A surface that mixes greasy and charged groups poses an awkward chemical problem: a binder must cover the nonpolar parts without stranding the nearby charges away from water. The target here, 6-carboxy-5,6,7,8-tetrahydropterin synthase from Liquorilactobacillus, has such a site, with tyrosine, leucine and proline side chains set among glutamates and lysines. All the structures and outcomes that follow are predictions from a model, and none has been verified by experiment.

Target sequence: MSKLYRTYRIRSYVNASHAMRWENGTGEKHNHTWELICEIGINDEKMIIFNDIDKVIDGVTSYFSGKFLNDLPEFEDKNPSLENLTEILFKLFEAPLHEINASLIKLEVGESPTRFYAITSSLFFGEKQ

The starting design, a minibinder of 63 residues: NRPKTRAELLYDAYKAAMRLVEAEKERVEERGELSSEELRELARVATALFRLHMKEYARERRQ

Folding the sequences together gives this model.
């Protein structure tokens, strides 16, 4: 049986810097305008107001804005890579979206206009078996 | 090893709460559902812990 998946697609930006960590030391500090693209699914037929979604996104991104990611506890034991930032952001968006009865379908994070990493919940494309 | 700051302890608590959120999410998805009241309750707890973590982190950075 086919189901309709209803989604919003929201783009936002975060200015933050990072430096990659290697076995022999920390690399050069780089500043990025990180582009975040959230695909957000509706969990029921009730509509979610864009303002509620915007509050969730701002609540997460404001924490990172203007920061050197390496200084944050979130990256104490992780390299502050594009991939790890995306994984952390995905988790940070999940709970507050569930709180407003929504789900994170996909998160794309770009460190530049031409380089993106993405996480998609395969369960929203899942099959009832 | 130095003692963890309050912000670091709150982040640990947030991570623990998120394990419960993820476990409940798996159960909801196994039932073919997108949400449940328990998932929303656990999500409220995890969200509150992260907000406290952010507040404590900002306070500690001012010192």
């Amino acid at each position: 049986m086919s189901k309709l998946y209803r989604t919003y697609r929201i783009r936002s930006y975060v200015n933050a810097s990072h430096a990659m960590r290697w076995e022999n030391g920390t690399g050069e500090k780089h500043n990025h305008t990180w582009e975040l693209i959230c695909e957000i699914g509706i969990n029921d037929e009730k509509m979610i107001i864009f303002n509620d979604i915007d509050k969730v996104i701002d609540g997460v991104t404001s924490y990172f804005s203007g920061k050197f990611l390496n200084d944050l506890p979130e990256f104490e034991d992780k390299n502050p890579s594009l991939e790890n930032l995306t994984e952390i952001l995905f988790k940070l968006f999940e709970a507050p979206l569930h709180e407003i009865n929504a789900s994170l379908i996909k998160l794309e994070v770009g460190e530049s206009p031409t380089r993106f990493y993405a996480i998609t919940s395969s369960l929203f494309f899942g099959e009832k078996q | 090893n130095r003692p963890k700051t309050r912000a670091e302890l709150l982040y640990d608590a947030y991570k623990a709460a998120m394990r419960l959120v993820e476990a409940e999410k798996e159960r909801v998805e196994e039932r073919g559902e997108l949400s449940s009241e328990e998932l929303r309750e656990l999500a409220r707890v995890a969200t509150a812990l992260f907000r406290l973590h952010m507040k404590e982190y900002a306070r500690e950075r001012r010192q």

The binder meets the target with two helices and the loop between them. From its first helix, Y11 rests on the target's P73 and E74, Y14 lies against L92 and hydrogen bonds to the backbone of K91, and K25 forms a salt bridge with E94. From its second helix, F50, H53, M54 and Y57 gather around the target's Y63, while A43 sits against A95 and H98. Each variant is built on the current lead and compared with it, beginning with this starting design.

The replacement Y11H is predicted to be deleterious. Like the tyrosine, histidine lies against the target's P73 and E74, and it even adds a hydrogen bond to E74. Elsewhere, however, the binder's E8 and H53 come away from P73, and Y14 loses its hydrogen bond to the K91 backbone. The larger ring may help seat this whole end of the binder, which one exposed hydrogen bond does not make up for.

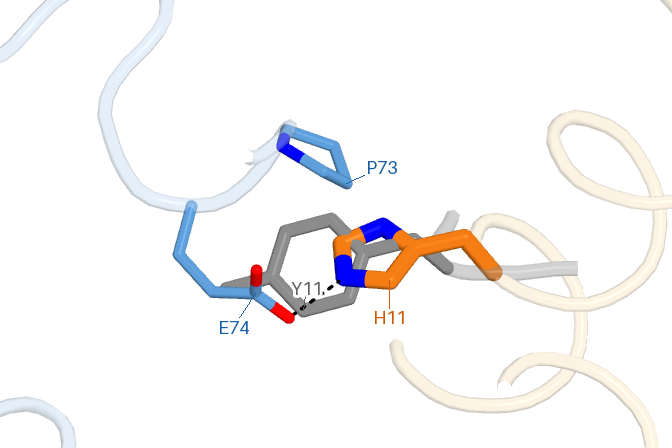
Y11H beside the target's P73 and E74, with the old side chain in gray, the new one in orange and target residues in blue. Here and below, any dashes link polar atoms that lie close in one sampled model; the text follows the consensus of the predictions, so the two can differ.

With T47E, in the second helix, predicted binding is reduced. The threonine only grazes the target's A95, P96 and E99, whereas the glutamate rests on P96. A plausible cost is that a longer, charged side chain now has to fit beside a nonpolar ring and near the acidic E99.

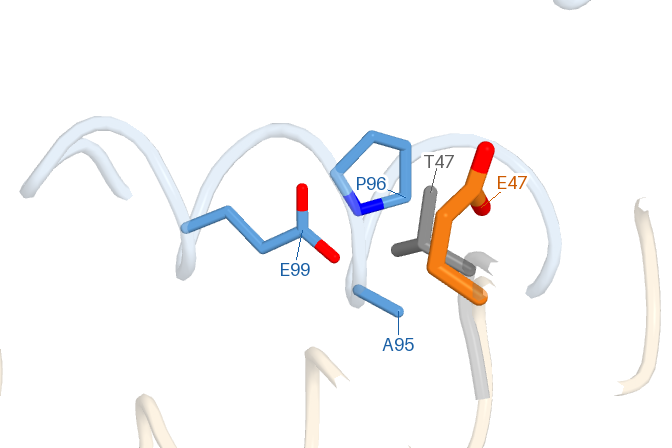
T47E with the target's A95, P96 and E99.

A variant combining E29D, A43L, F50L and Y57K is expected to reduce affinity. The model cannot place it on the target with confidence, so its new contacts are unknown. In the current lead, E29 touches the target's L123, A43 lies against A95 and H98, F50 covers Y63 and L92, and Y57 covers Y63, L72 and P73. Removing two aromatic rings from a nonpolar patch could well be costly, but no single replacement can be blamed.

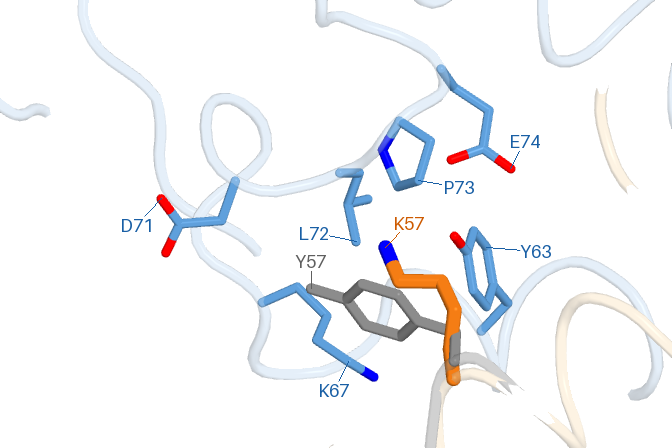
Y57K, with the variant overlaid on the earlier design's pose, near the target's Y63, K67, D71, L72, P73 and E74.

Together, K25L, E29L, R44E and A46Q are predicted to destabilize the complex severely. Again no reliable binding geometry emerges. Leucine cannot keep the salt bridge from K25 to the target's E94, and R44E puts an acid where arginine lay against the target's E99. A46Q enlarges a residue that just brushes A95, and E29L changes the side chain facing L123. Less favorable charge pairing is a reasonable suspect, although these effects cannot be separated.

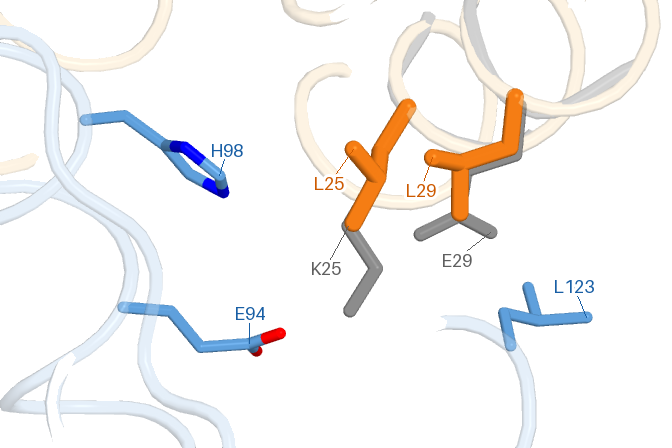
K25L and E29L, with the variant overlaid on the earlier design's pose, near the target's E94, H98 and L123.

Y11N is predicted to be damaging. The short amide makes no lasting contact with the target, giving up the tyrosine's hold on P73 and E74. As with histidine, the binder's E8 and H53 leave P73 and the Y14 hydrogen bond disappears. Two smaller polar residues causing the same losses suggest that the broad aromatic surface of Y11 supports its neighbors as well.

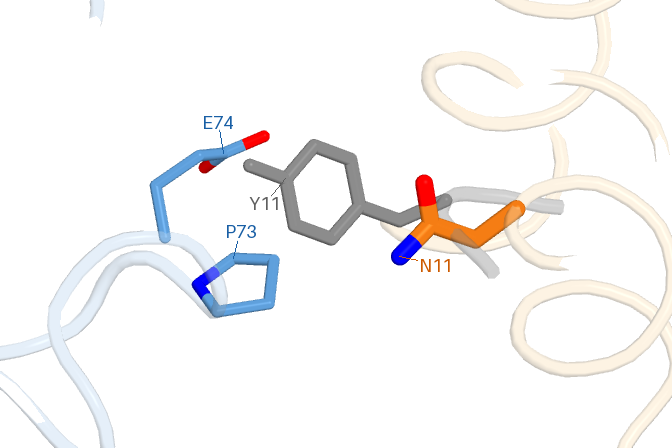
Y11N with the target's P73 and E74.

E37P, near the start of the second helix, is predicted to be advantageous. Neither glutamate nor proline has a steady contact with the target, yet the binder's T47 now settles on P96 and its Y57 reaches K67. Proline restricts the backbone and is often well accommodated in the first turn of a helix, so it may act by steadying the helix and adjusting how it lies. This variant becomes the current lead.

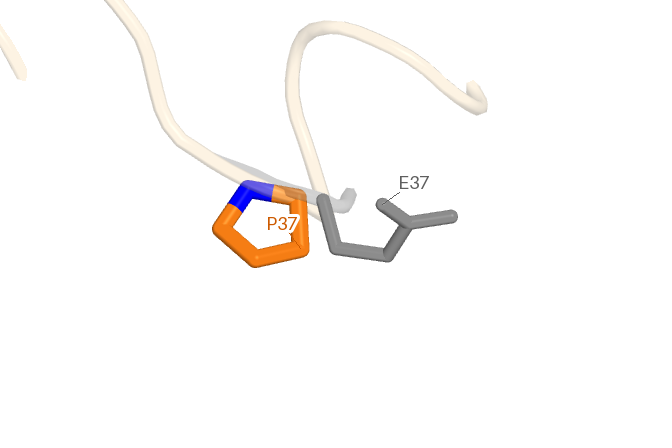
E37P, with no target residue close enough to be drawn.

T47I is expected to reduce affinity sharply. Threonine in the current lead touches the target's P96, and isoleucine extends this to A95 and E99. Meanwhile the binder's R40 loses N101 and Y57 loses Y63. The extra bulk may prop the helix away from the target, so that a local gain in contact is paid for on both sides.

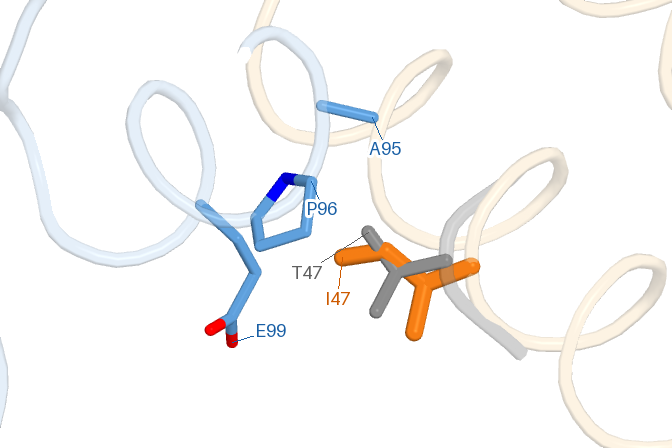
T47I against the target's A95, P96 and E99.

Predicted binding is reduced by R40Y. Arginine lies against N101 in a target loop, while tyrosine rests on E99 instead, and a distant salt bridge appears between the binder's R2 and the target's E76. A flexible, positive side chain may suit this polar, acidic edge better than a rigid ring does, and the new ion pair does not rescue the variant.

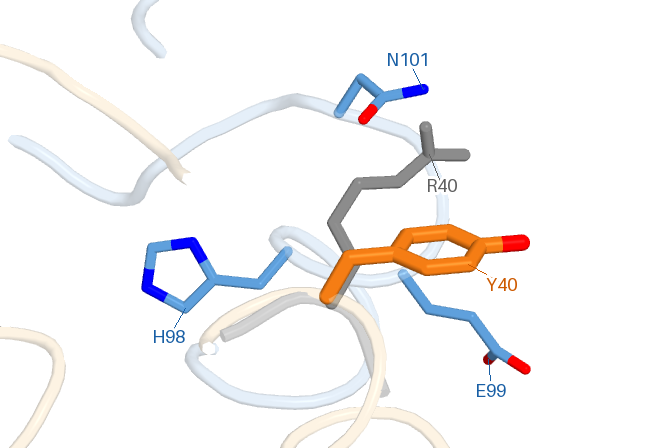
R40Y near the target's H98, E99 and N101.

In the binder's loop, L34V is predicted to destabilize the complex. Leucine reaches the target's N43, L123 and F124. Valine keeps N43 and picks up S103, but loses both hydrophobic partners. It is probably too short to span the gap, even though its chemistry resembles that of leucine.

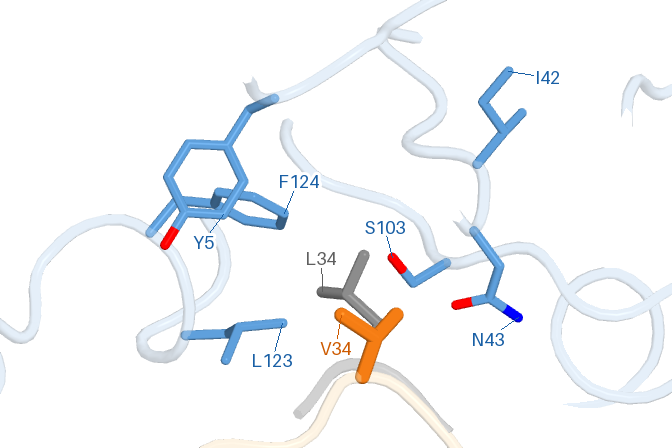
L34V among the target's Y5, I42, N43, S103, L123 and F124.

At the same position, L34R is predicted to be neutral. Arginine also gives up the target's L123 and F124, but it stays against N43 and hydrogen bonds to the backbone of the target's I42. Taken with the valine result, this suggests that reach matters here, and that a long polar side chain can trade nonpolar contact for a hydrogen bond. The current lead keeps its leucine.

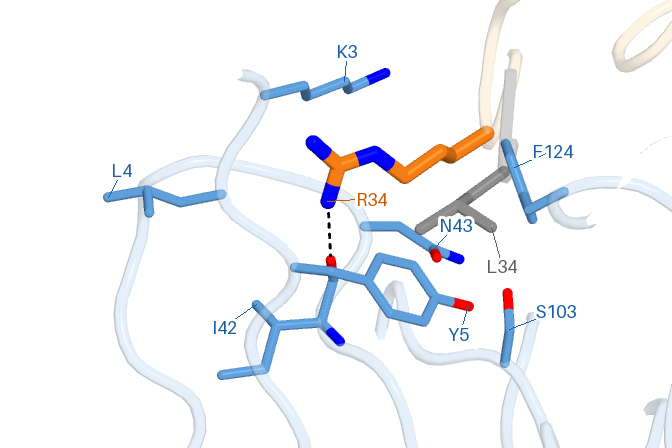
L34R among the target's K3, L4, Y5, I42, N43, S103 and F124.

L42A, in the binder's second helix, is expected to enhance affinity. Neither side chain has a lasting contact with the target, so the interface contacts do not explain the gain. Alanine favors helices and might let the binder's own helices settle together differently, but that is conjecture. The current lead now carries both E37P and L42A.

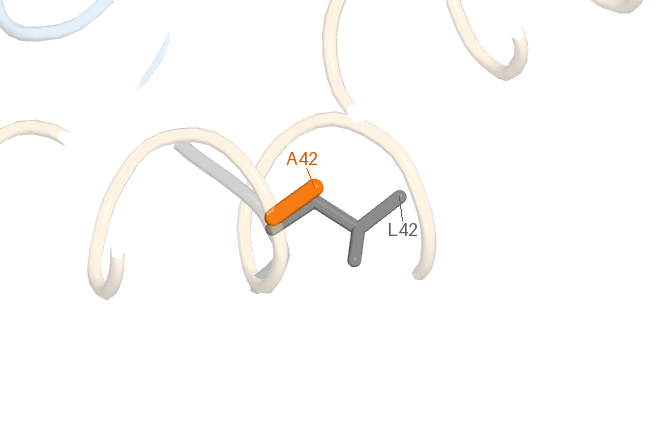
L42A, which has no target residue near enough to show.

Y57F leaves predicted binding essentially unchanged. Phenylalanine covers the target's Y63, L72 and P73 just as tyrosine does. The ring therefore seems to do the work, with little contribution from the hydroxyl. The replacement is tolerated in the model, but the current lead stays as it is.

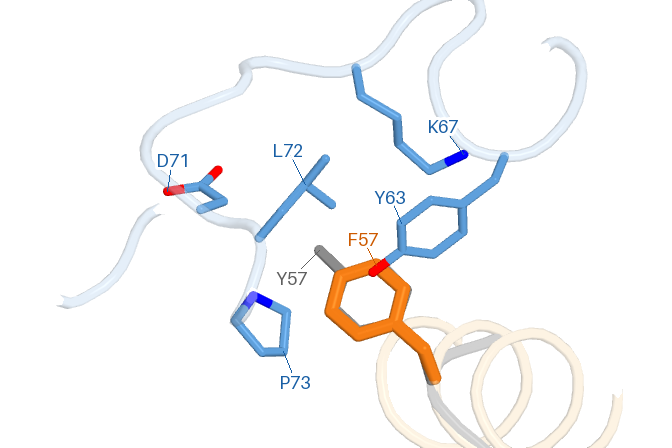
Y57F with the target's Y63, K67, D71, L72 and P73.

Near the binder's C terminus, R61Y is predicted to be strongly deleterious. Arginine only skims the target's D71, and tyrosine finds no steady partner, while the binder's M18 loses its contact with K91. A positive charge may be useful near this acidic part of the target even without a salt bridge, though such modest contact changes hardly account for so large an effect.

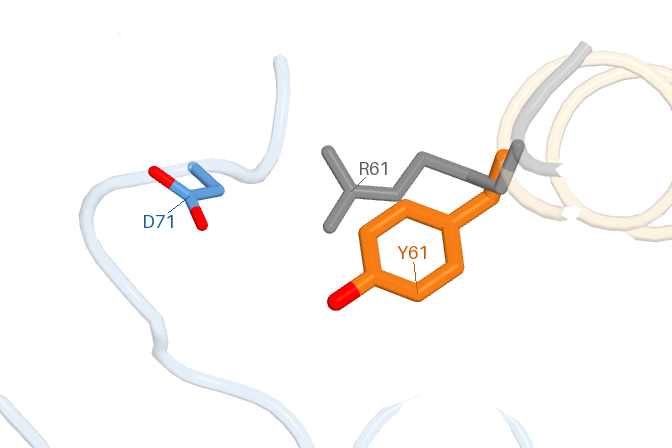
R61Y near the target's D71.

T47W is predicted to be damaging. The indole keeps the threonine's contact with the target's P96 and stretches to G59 and V60. In the binder's other helix, however, E8 leaves P73, M18 leaves K91 and Y14 loses its backbone hydrogen bond. Glutamate, isoleucine and tryptophan differ widely in chemistry, but all are larger than threonine and all fare worse, which points to limited room at position 47.

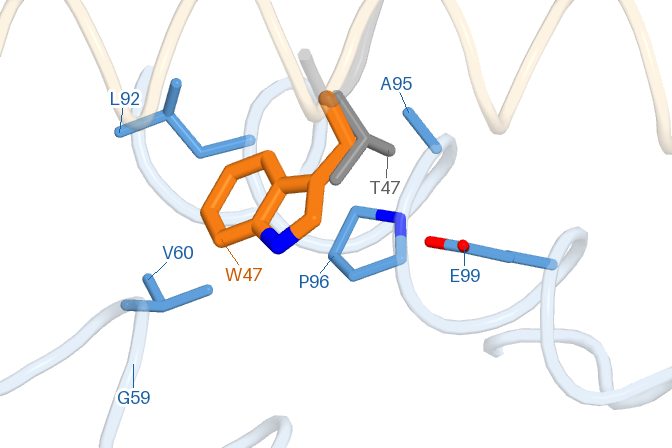
T47W among the target's G59, V60, L92, A95, P96 and E99.

The combination of M18R, E29L, Y57F and R62A is predicted to be beneficial. Arginine at 18 preserves the methionine's contact with the target's K91 and adds a salt bridge to E94, against which the binder's K25 now also lies. Leucine at 29 gives up a hydrogen bond to the target's S122 but offers L123 a nonpolar partner. F57 keeps the tyrosine's contacts, and position 62 has no steady contact before or after. The hydrogen bond from Y14 to the K91 backbone is lost.

The new salt bridge and the leucine pairing are both plausible contributors, but neither is tested alone, and Y57F by itself made no clear difference. E29L also appeared in a severely weakened variant, which shows how little a group's result says about one member. All four replacements pass into the current lead.

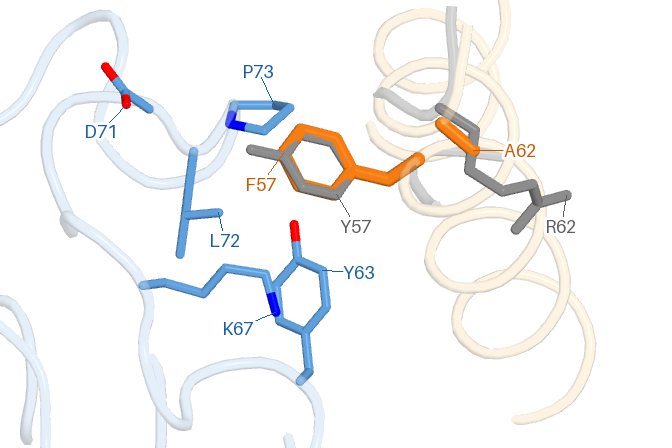
The Y57F and R62A replacements, shown with the target's Y63, K67, D71, L72 and P73.

With R31E, toward the end of the first helix, predicted binding is greatly reduced. Neither residue makes steady contact with the target, so direct contacts offer no explanation. The charge reversal might disturb the binder itself, since this stretch is already rich in glutamate and the C-terminal end of a helix generally prefers positive charge.

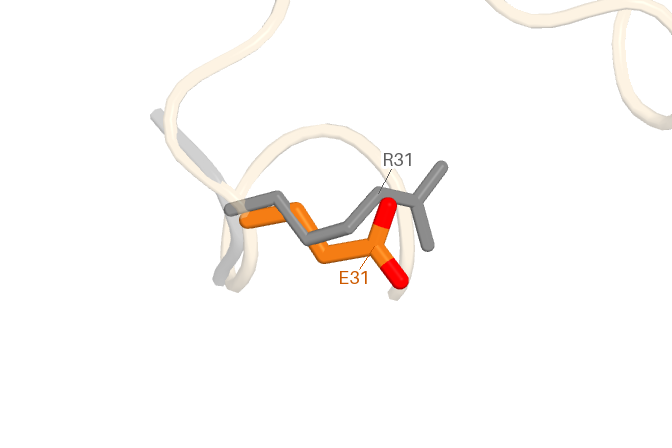
R31E, with no target residue within drawing range.

A43R is predicted to destabilize the complex substantially. Arginine retains the alanine's contacts with the target's A95 and H98, and adds a hydrogen bond to H98 and a salt bridge to E94. But the binder's L34 leaves Y5, L39 leaves H98 and R40 leaves N101. Farther along, its T47 touches E99 and its R61 comes up against the like charge of K67. A long side chain in this snug spot probably shifts the helix, at a cost greater than the new bonds repay.

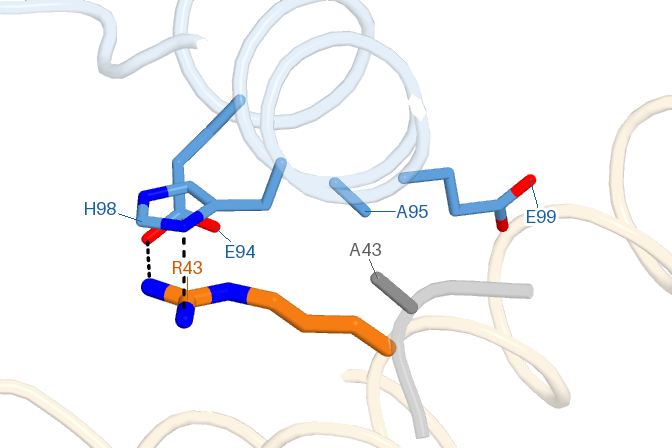
A43R with the target's E94, A95, H98 and E99.

The best design overall carries M18R, E29L, E37P, L42A, Y57F and R62A. Its interface is modelled with confidence, and its predicted binding is much improved over the starting design.

Final sequence: NRPKTRAELLYDAYKAARRLVEAEKERVLERGELSSPELREAARVATALFRLHMKEFARERAQ

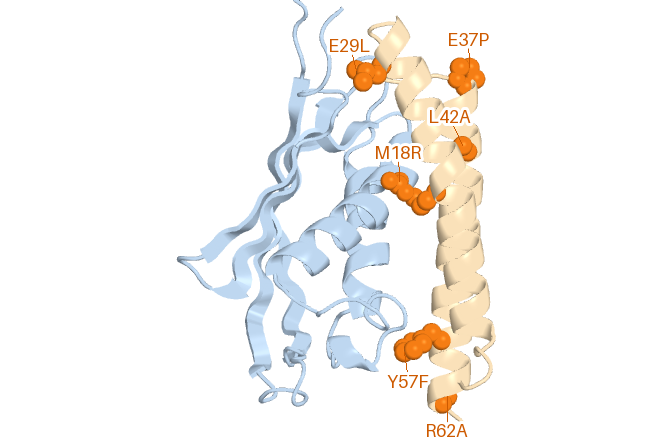
The whole final complex, with the target in pale blue, the binder in pale orange and the side chains that differ from the start as orange spheres.

For this target, the predictions favor large aromatic and nonpolar side chains over the patch formed by its Y63, L72, P73 and L92. Binder residues Y11, Y14, F50, M54 and F57 supply that surface, with H53 hydrogen bonding to the target's Y63 and E74. Position 57 accepts either tyrosine or phenylalanine, whereas position 11 fares worse with smaller polar residues. Where the second helix passes the target's A95, P96 and H98, the small A43 and T47 are preferred.

Around this core, the favored design pairs R18 and K25 with the target's E94 and keeps arginine at 31, 40, 44 and 61. It sets L29 against the target's L123 and L39 against H98, and position 34 does best with a side chain of some reach, such as leucine or arginine. Away from the interface, proline at 37 and alanine at 42 each improve predicted binding. The predictions argue against adding bulk at 43 or 47, shortening 34, reversing the charge at 31 or putting tyrosine at 40 or 61, and against any new contact that displaces those already holding the binder in place.